Designing an antibody Fv against a DjlA N-terminal domain protein

The target is a co-chaperone DjlA N-terminal domain-containing protein from Alteromonadaceae.

Target sequence: MKFDLFLKSMDMGHCHDQKQREALFDLVLFLIVADGVITEQESEFMHKWLDTIEWNADLSKEEYYTTTLIKCYAAIKTDTVEDYLTHRAKLLIDEDMKQQAMQLVRDVAIADDELDAAEQQAIDLLSELLEK

Starting heavy (HC) and light (LC) chains, each numbered sequentially: VH: QVQLVQSGAEVAKPGTSVKLSCKASGYDFTRRSIQWVKQRPGQGLEWIGTINPYSNLAGYAQKFQGKATLTADKSSKTVYMHLSSLASEDSAVYYCARAGGKRREGMDYWGQGTSVTVSS VL: DIVMTQSHLSMSTSLGDPVSITCKASQDIYKDLAWYQQKPGQSPRRLIYSASNRDIGVPDRFTGSGAGTDFTFTISSVQAEDLAVYYCQQYNSLPRTFGGGTKLEIK

Here is the predicted structure of the unmutated complex.
């Protein structure tokens, strides 16, 4: 699984804020779908990962996943990726969460052998927004 | 036609460094990662690392952390590998290879290899 | 790191005979496996990707099979030009890792 390295280093348990947990999940999901339609394996992986995350919101995890997936595809289709990613990245205010997101970006950048334009755009933007 | 052309053989003294190059042509340089492989005389293949030539981000096998550094120059369509603190075990042939596309992954095109000899 | 094991360092066979080379992964790698041929003095060449798909221009006598942890590369009728070292390599996870190689010798 191309995200195995990322998830071994990731620790959502240090996150104190539901909105930051959602933002990090959204960034991971976007990067998964940026290189094509999500596979059954990737979807099962995302569901298993989401099951491990502490969840404190009205929307169920499954409802959140489905809604966010639709938003990711819409951002790609309507060429609003920069606005979408900027909004989600700015929700990450804890340094630990920013570092996890940067590690995600680095791991994705080296894990994919074929590099789609949407994925490359996301990597560039997130690197700029998250590295200070 | 996809082609990876590597720099010429290197002879270096222990404790010095060397910078190898791998020039790509025949495809969109930024759309495929470049991976590096080491082969000592009479030995098998060792995976060194990979580089995203668009972002210039690289990842390495643990054995090569601190030994190898990968960089890419988009304008010349060239990837570089810097090997530091050379020792006798660094004497090898070094290959660059292009990563395959989706559902055809692995390394589909290989450079000709660069021989590095570390001797006093 | 995923360890790739090729149990035979070398194999000797006769022209026209079949030969099979095995590769075992230390964990499930799905079908994310390639086979490479390296003839003496040459760069490696990918023959098989996704465990069983022949690359363009690879003769029909070369086949691959397996999934999960156990993989097999077969030459159905060995030819003189098949004298080489054969490597398996996983691309399921980083770092990518190679098997130790199996040298095919023709008697």
């Amino acid at each position: 699984m191309k995200f195995d390295l990322f998830l071994k280093s990731m620790d959502m348990g240090h996150c104190h804020d539901q909105k930051q947990r959602e933002a990090l999940f959204d960034l991971v999901l976007f990067l998964i779908v940026a290189d094509g339609v999500i596979t059954e394996q990737e979807s099962e992986f995302m569901h298993k990962w989401l099951d491990t995350i502490e969840w404190n919101a009205d929307l169920s995890k499954e409802e959140y996943y489905t809604t966010t997936l639709i938003k990711c595809y819409a951002a790609i289709k309507t060429d609003t990726v920069e606005d979408y990613l900027t909004h989600r990245a700015k929700l990450l205010i804890d340094e630990d969460m920013k570092q996890q997101a940067m590690q995600l970006v680095r791991d994705v950048a080296i894990a994919d052998d074929e590099l789609d334009a949407a994925e490359q755009q996301a990597i560039d933007l997130l690197s700029e927004l998250l590295e200070k | 036609q996809v082609q990876l052309v590597q720099s010429g053989a290197e002879v270096a003294k222990p404790g010095t460094s060397v910078k190898l190059s791998c020039k790509a042509s025949g495809y969109d340089f930024t759309r495929r990662s470049i991976q590096w492989v080491k082969q000592r005389p009479g030995q098998g293949l060792e995976w060194i690392g990979t580089i995203n030539p668009y972002s210039n981000l690289a990842g390495y096998a643990q054995k090569f952390q601190g030994k190898a550094t990968l960089t890419a120059d988009k304008s010349s369509k060239t990837v570089y590998m810097h090997l530091s603190s050379l020792a006798s075990e660094d004497s090898a042939v070094y290959y660059c290879a292009r990563a395959g596309g989706k559902r055809r992954e692995g390394m589909d095109y290989w450079g000709q290899g660069t021989s590095v000899t570390v001797s006093s | 790191d995923i360890v790739m094991t090729q149990s035979h360092l070398s194999m000797s066979t006769s022209l026209g005979d079949p030969v099979s080379i095995t590769c075992k992964a230390s964990q499930d790698i799905y079908k994310d496996l390639a086979w490479y041929q390296q003839k003496p003095g040459q760069s490696p060449r990918r023959l098989i990707y996704s465990a069983s798909n022949r690359d363009i221009g690879v003769p029909d006598r070369f086949t691959g099979s397996g999934a999960g942890t156990d993989f097999t590369f077969t030459i159905s009728s060995v030819q003189a030009e098949d004298l080489a070292v054969y490597y398996c390599q996983q691309y399921n996870s980083l770092p990518r890792t190679f098997g130790g190689g199996t040298k095919l010798e023709i008697k």

All complexes here are modeled, and the binding outcomes are predictions drawn from them, not measurements.

1. What does HC R104G do in CDR-H3? Predicted affinity decreases. The arginine had no steady contact, and glycine only grazes target D113. HC S33 gains a hydrogen bond to D113, but HC K102 loses its salt bridge to target D116, so the cost may be indirect. The starting design remains the parent sequence.

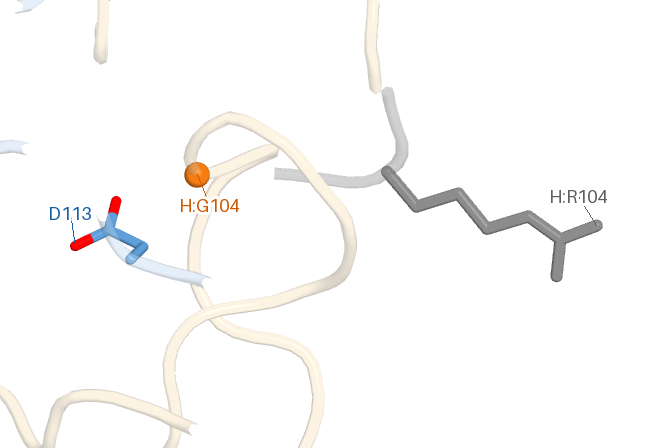
HC R104G near target D113, with the old binder overlaid on the new pose, old side chain gray, new orange and target residues blue. Each close-up shows one of several predicted models, with close polar atoms joined by dashes; some don't hold up in repeat predictions, and the text doesn't count them.

2. How does HC L57V/G106Y with LC Y30T fare? It scores far below the parent sequence, with no reliable pose. HC L57 had rested against target R106 and A109, LC Y30 against target Q41, and HC G106 lay near target D113. Lost packing or added bulk could be responsible.

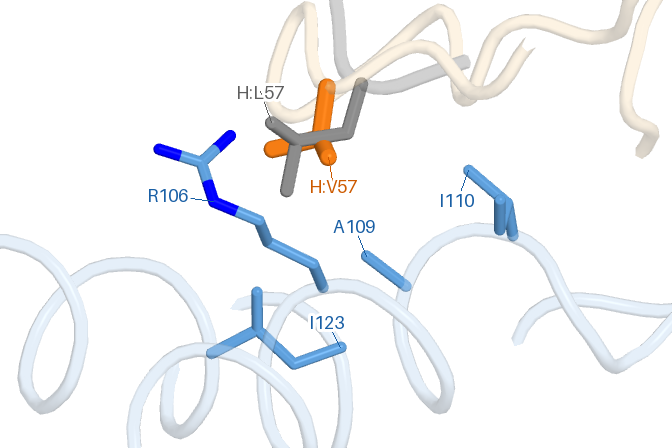
HC L57V with target R106, A109, I110 and I123.

3. What about HC S55A in CDR-H2? This is predicted to be advantageous and becomes the parent sequence. Serine brushed target A109 and I123, while alanine brushes only A109. Removing a hydroxyl may suit this nonpolar patch. Elsewhere, HC T30 gains a hydrogen bond to target Q120 and HC K102 a salt bridge to target D35, though some packing on target A109 and I110 goes.

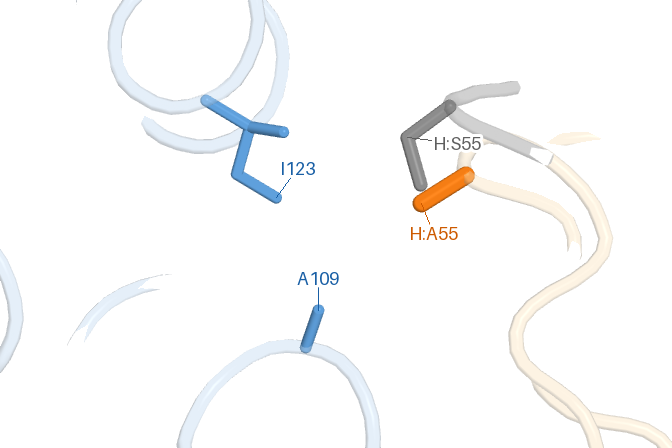
HC S55A with target A109 and I123.

4. Where does HC Y54F/K102G/G106L lead? Predicted affinity falls sharply, and no dependable pose emerges. Phenylalanine lacks the hydroxyl that bonded to target D124, and glycine lacks the charge that paired with target D35 and E42. Leucine adds bulk at HC 106, but these effects cannot be separated.

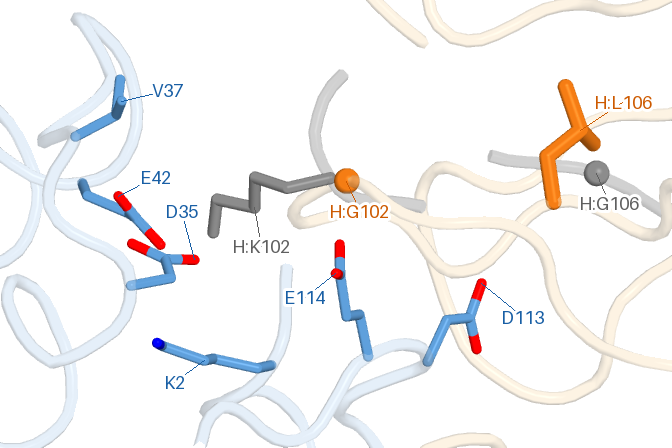
HC K102G/G106L overlaid on the earlier pose, with target D35, E42, D113 and E114.

5. And HC Y54L/G101M/G106A? This also scores far below the parent sequence, without a trustworthy pose. Leucine gives up the ring that lay against target Q120 and D124. The replaced glycines sat beside target E114 and D113, where side chains may not fit.

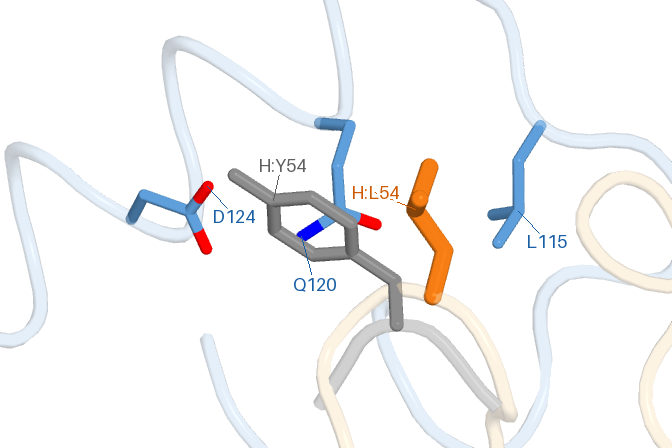
HC Y54L with target L115, Q120 and D124.

6. What follows from HC S33N/A58E/A99R? The set is predicted to be very damaging, leaving the pose uncertain. HC S33 bonded backbone to backbone with target D113, HC A99 packed against that residue, and HC A58 skimmed target I110. All three grow, so crowding is plausible.

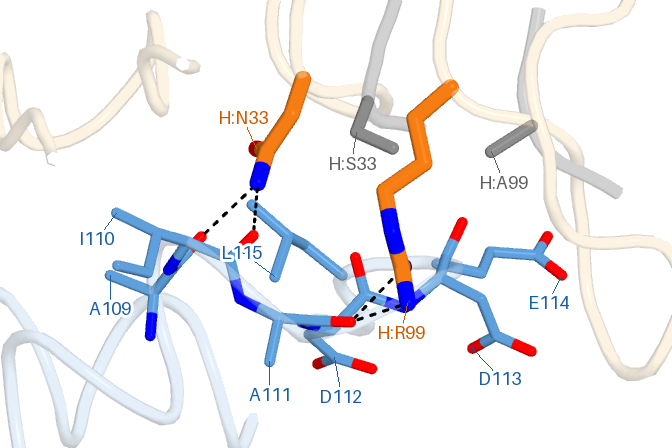
HC S33N/A99R with target residues A109 through L115.

7. How does LC L94K in CDR-L3 compare? Predicted affinity decreases greatly. Leucine nestled against target L5, I110 and A111, whereas lysine hydrogen-bonds to the backbone of I110 and A111. Those bonds apparently cannot repay the loss of hydrophobic packing.

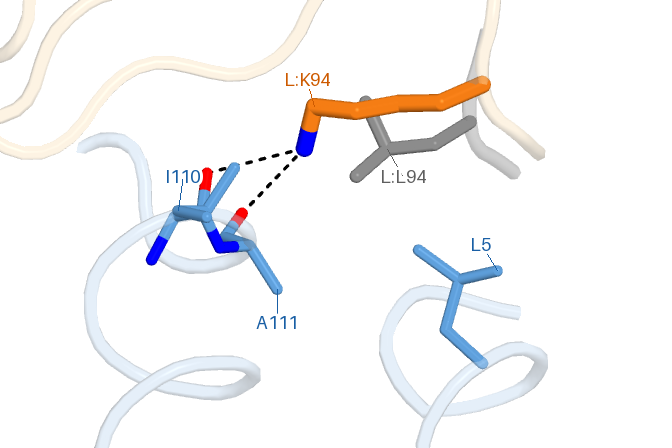
LC L94K with target L5, I110 and A111.

8. What happens with LC R96I? It scores far below the parent sequence. Arginine formed a salt bridge with target D113 and a hydrogen bond to the target A111 backbone. Isoleucine can make neither and leans on target K2 instead. HC Q35 also loses its bond to D113, suggesting that the arginine organizes a polar network.

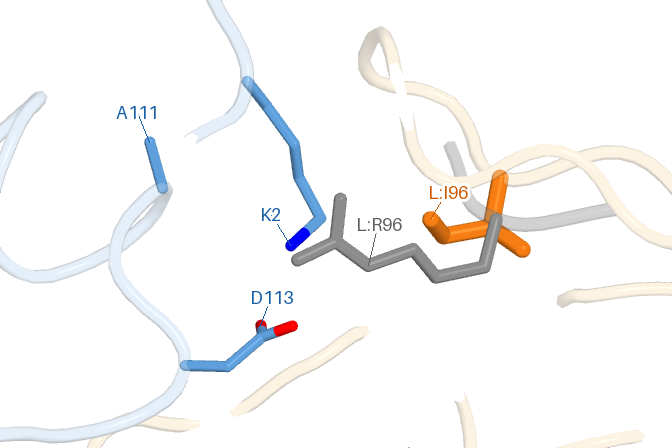
LC R96I with target K2, A111 and D113.

9. What does HC G106D do alone? It is predicted to be severely damaging, with no reliable pose. Aspartate could repel nearby target D113. However, every variant replacing this glycine has lost its pose, so limited room or a need for backbone flexibility is the broader inference.

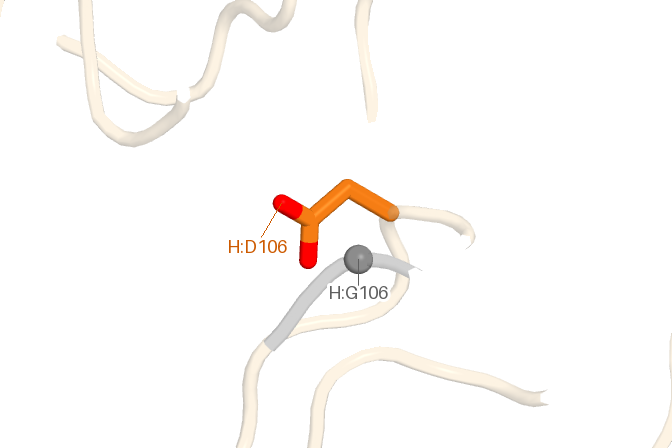
HC G106D, with no target residue close enough to draw.

10. Where does HC R32K in CDR-H1 land? Below the parent sequence. Arginine packed against target E114, and lysine forms a salt bridge with it. HC R31 gains another with target D116, while HC T30 loses a hydrogen bond to target Q120. The contacts do not clearly explain the decline, and show that added salt bridges guarantee nothing.

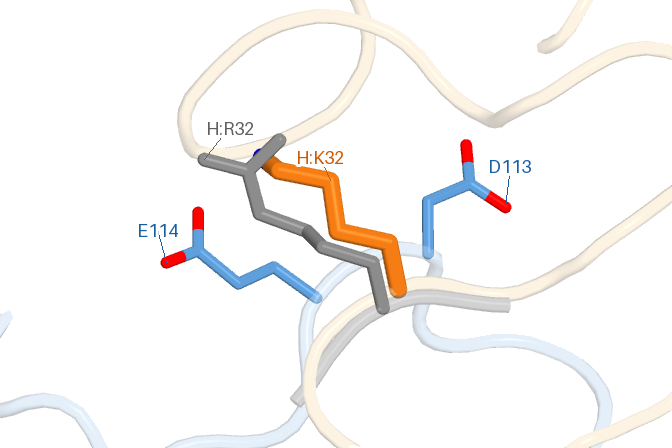
HC R32K with target D113 and E114.

11. What is the effect of LC N92F? It is predicted to be tolerated, scoring about level, and is not kept. Asparagine hydrogen-bonded to target Q41, which phenylalanine merely grazes. That bond seems dispensable.

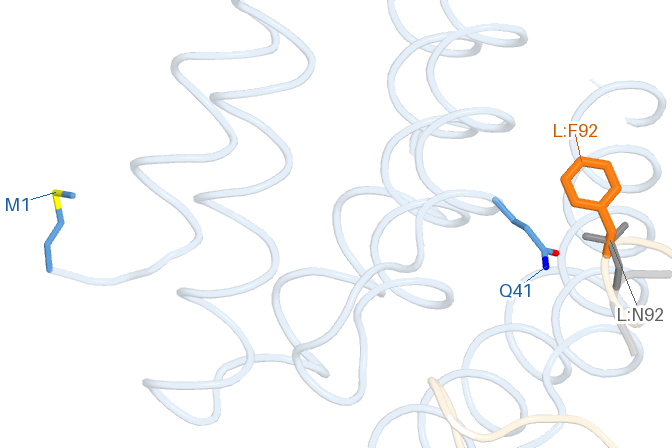
LC N92F with target M1 and Q41.

12. How about HC G100Y in CDR-H3? Predicted affinity drops steeply. Glycine lay lightly against target D113, and tyrosine finds no lasting partner. HC K102 loses its packing and salt bridge with target D35, so the ring may distort the binder's loop.

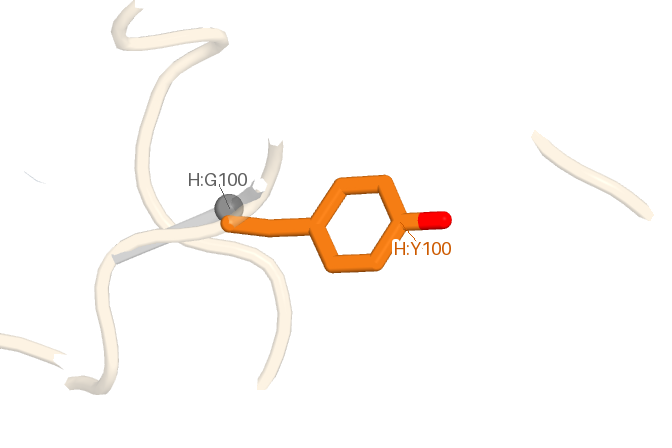
HC G100Y, with no target residue within drawing range.

13. What does LC Y30R do in CDR-L1? Predicted affinity is essentially unchanged, and the parent sequence stays. Arginine lies against target Q41 as tyrosine did, suggesting that either long side chain can cover this spot.

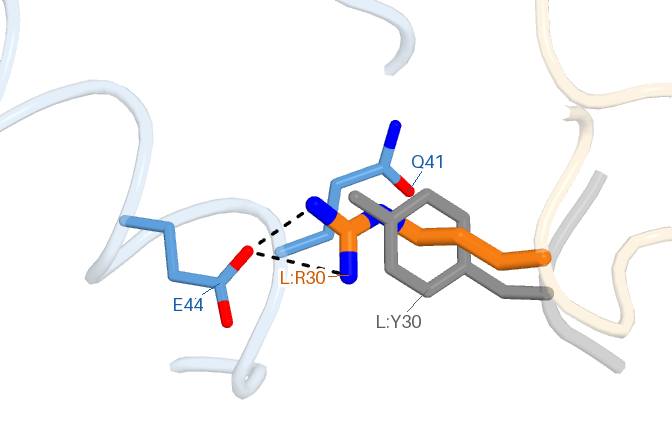
LC Y30R with target Q41 and E44.

14. What comes of HC A55Y/A99G/R104G? Predicted affinity increases, and this becomes the parent sequence. Where alanine hardly reached target A109, tyrosine packs against target A109, L115, I123 and D124, hydrogen-bonding to D124 and the Q120 backbone. Both glycines only skim target D113, to which HC S33 gains a hydrogen bond. Tyrosine is the likeliest contributor, particularly as HC R104G alone scored lower, but this round cannot apportion credit.

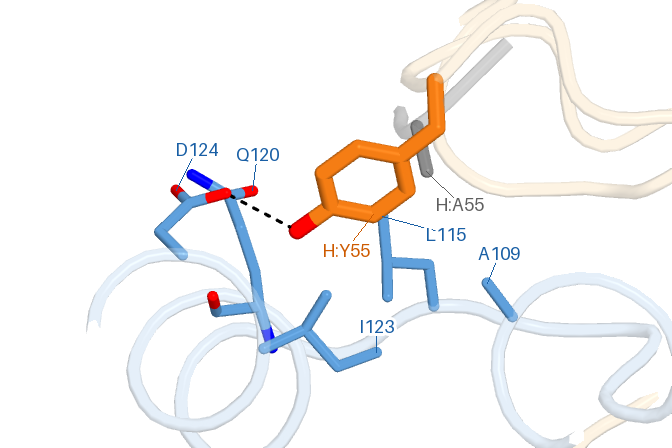
HC A55Y with target A109, L115, Q120, I123 and D124.

15. How does HC R32F fare? It scores far below the new parent sequence. Phenylalanine still packs on target E114, but HC R31 and Y54 lose hydrogen bonds to target Q120. Since lysine also scored lower, arginine's shape as well as its charge may matter beside this acidic loop.

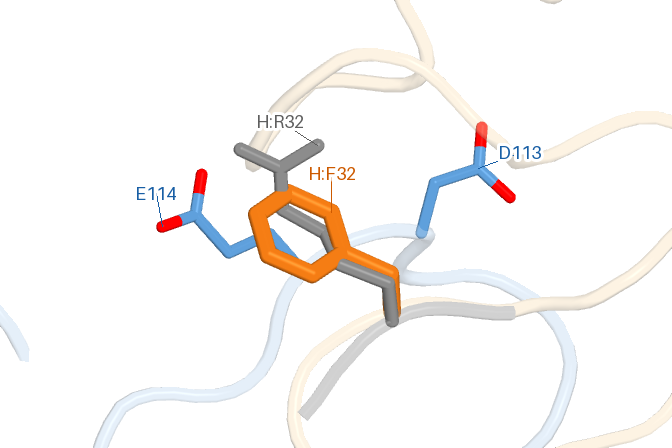
HC R32F with target D113 and E114.

16. What about LC R96V? It is predicted to be highly damaging. Valine only brushes target K2, giving up the bonds to target D113 and A111. A new salt bridge from HC R32 to target E114 does not compensate. As with isoleucine, losing D113's positive partner is the probable cause.

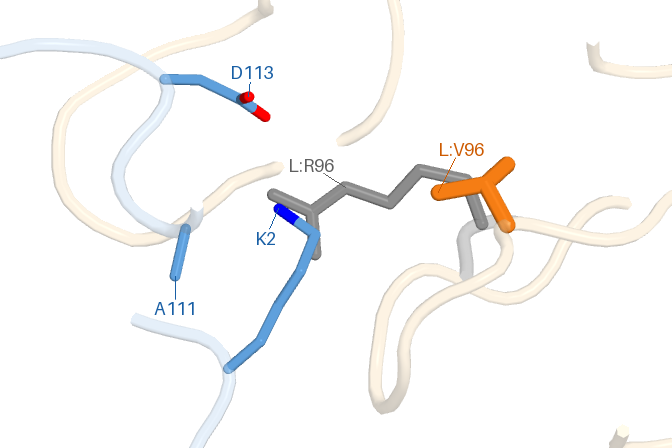
LC R96V with target K2, A111 and D113.

17. What does HC Y55S do? Predicted affinity decreases markedly. Serine makes only faint contact with target A109 and I123, surrendering tyrosine's broad packing and hydrogen bonds. HC Y54 picks up a bond to target D124 but loses its bond to Q120. This isolates tyrosine's advantage over serine here, which probably comes from filling the site.

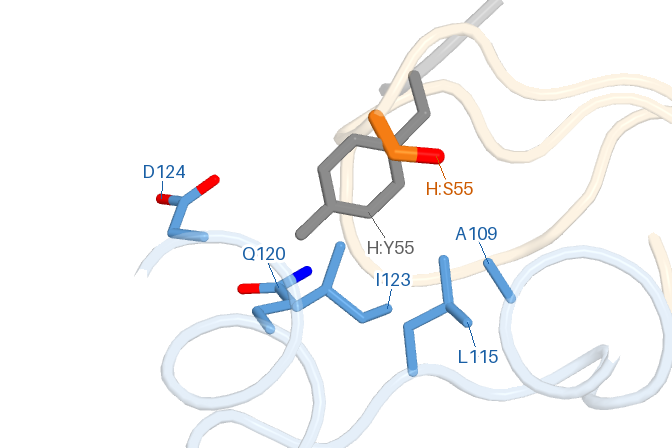
HC Y55S with target A109, L115, Q120, I123 and D124.

The best design comes from round 14 and carries HC S55Y/A99G/R104G relative to the start. It scores far above the starting design, with a moderately confident modeled interface.

Final sequence: VH: QVQLVQSGAEVAKPGTSVKLSCKASGYDFTRRSIQWVKQRPGQGLEWIGTINPYYNLAGYAQKFQGKATLTADKSSKTVYMHLSSLASEDSAVYYCARGGGKRGEGMDYWGQGTSVTVSS VL: DIVMTQSHLSMSTSLGDPVSITCKASQDIYKDLAWYQQKPGQSPRRLIYSASNRDIGVPDRFTGSGAGTDFTFTISSVQAEDLAVYYCQQYNSLPRTFGGGTKLEIK

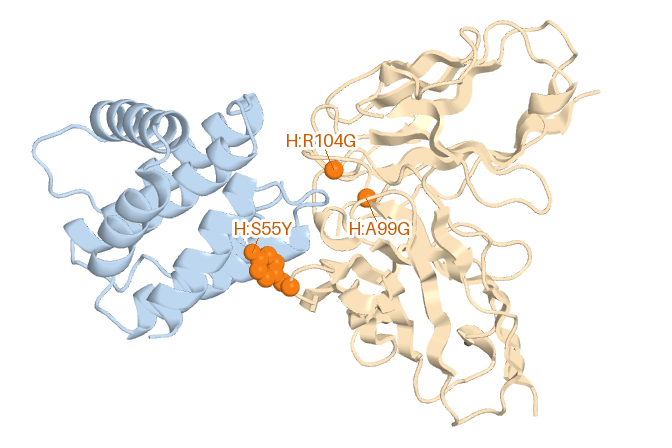
The final complex, with the target pale blue, the binder pale orange and side chains that differ from the start as orange spheres.

The predictions favor a binder that surrounds the target's acidic D112–D116 loop with positive and polar groups. Target D113 is best served by arginine at LC 96, alongside hydrogen bonds from HC S33 and Q35, and target E114 by arginine at HC 32. HC K102 and R103 add salt bridges to target D116 and E42, though neither was tested alone.

Beside that loop, the predictions favor shape-matched packing: tyrosine at HC 55 against target A109, L115, I123 and D124, with HC Y54 next to it, and leucine at LC 94 against target L5, I110 and A111. LC 30 and 92, near target Q41, look more permissive. The changes to avoid are a charge at LC 94, a hydrophobic residue at LC 96 or HC 32, serine at HC 55, and replacing the glycines at HC 100 and 106.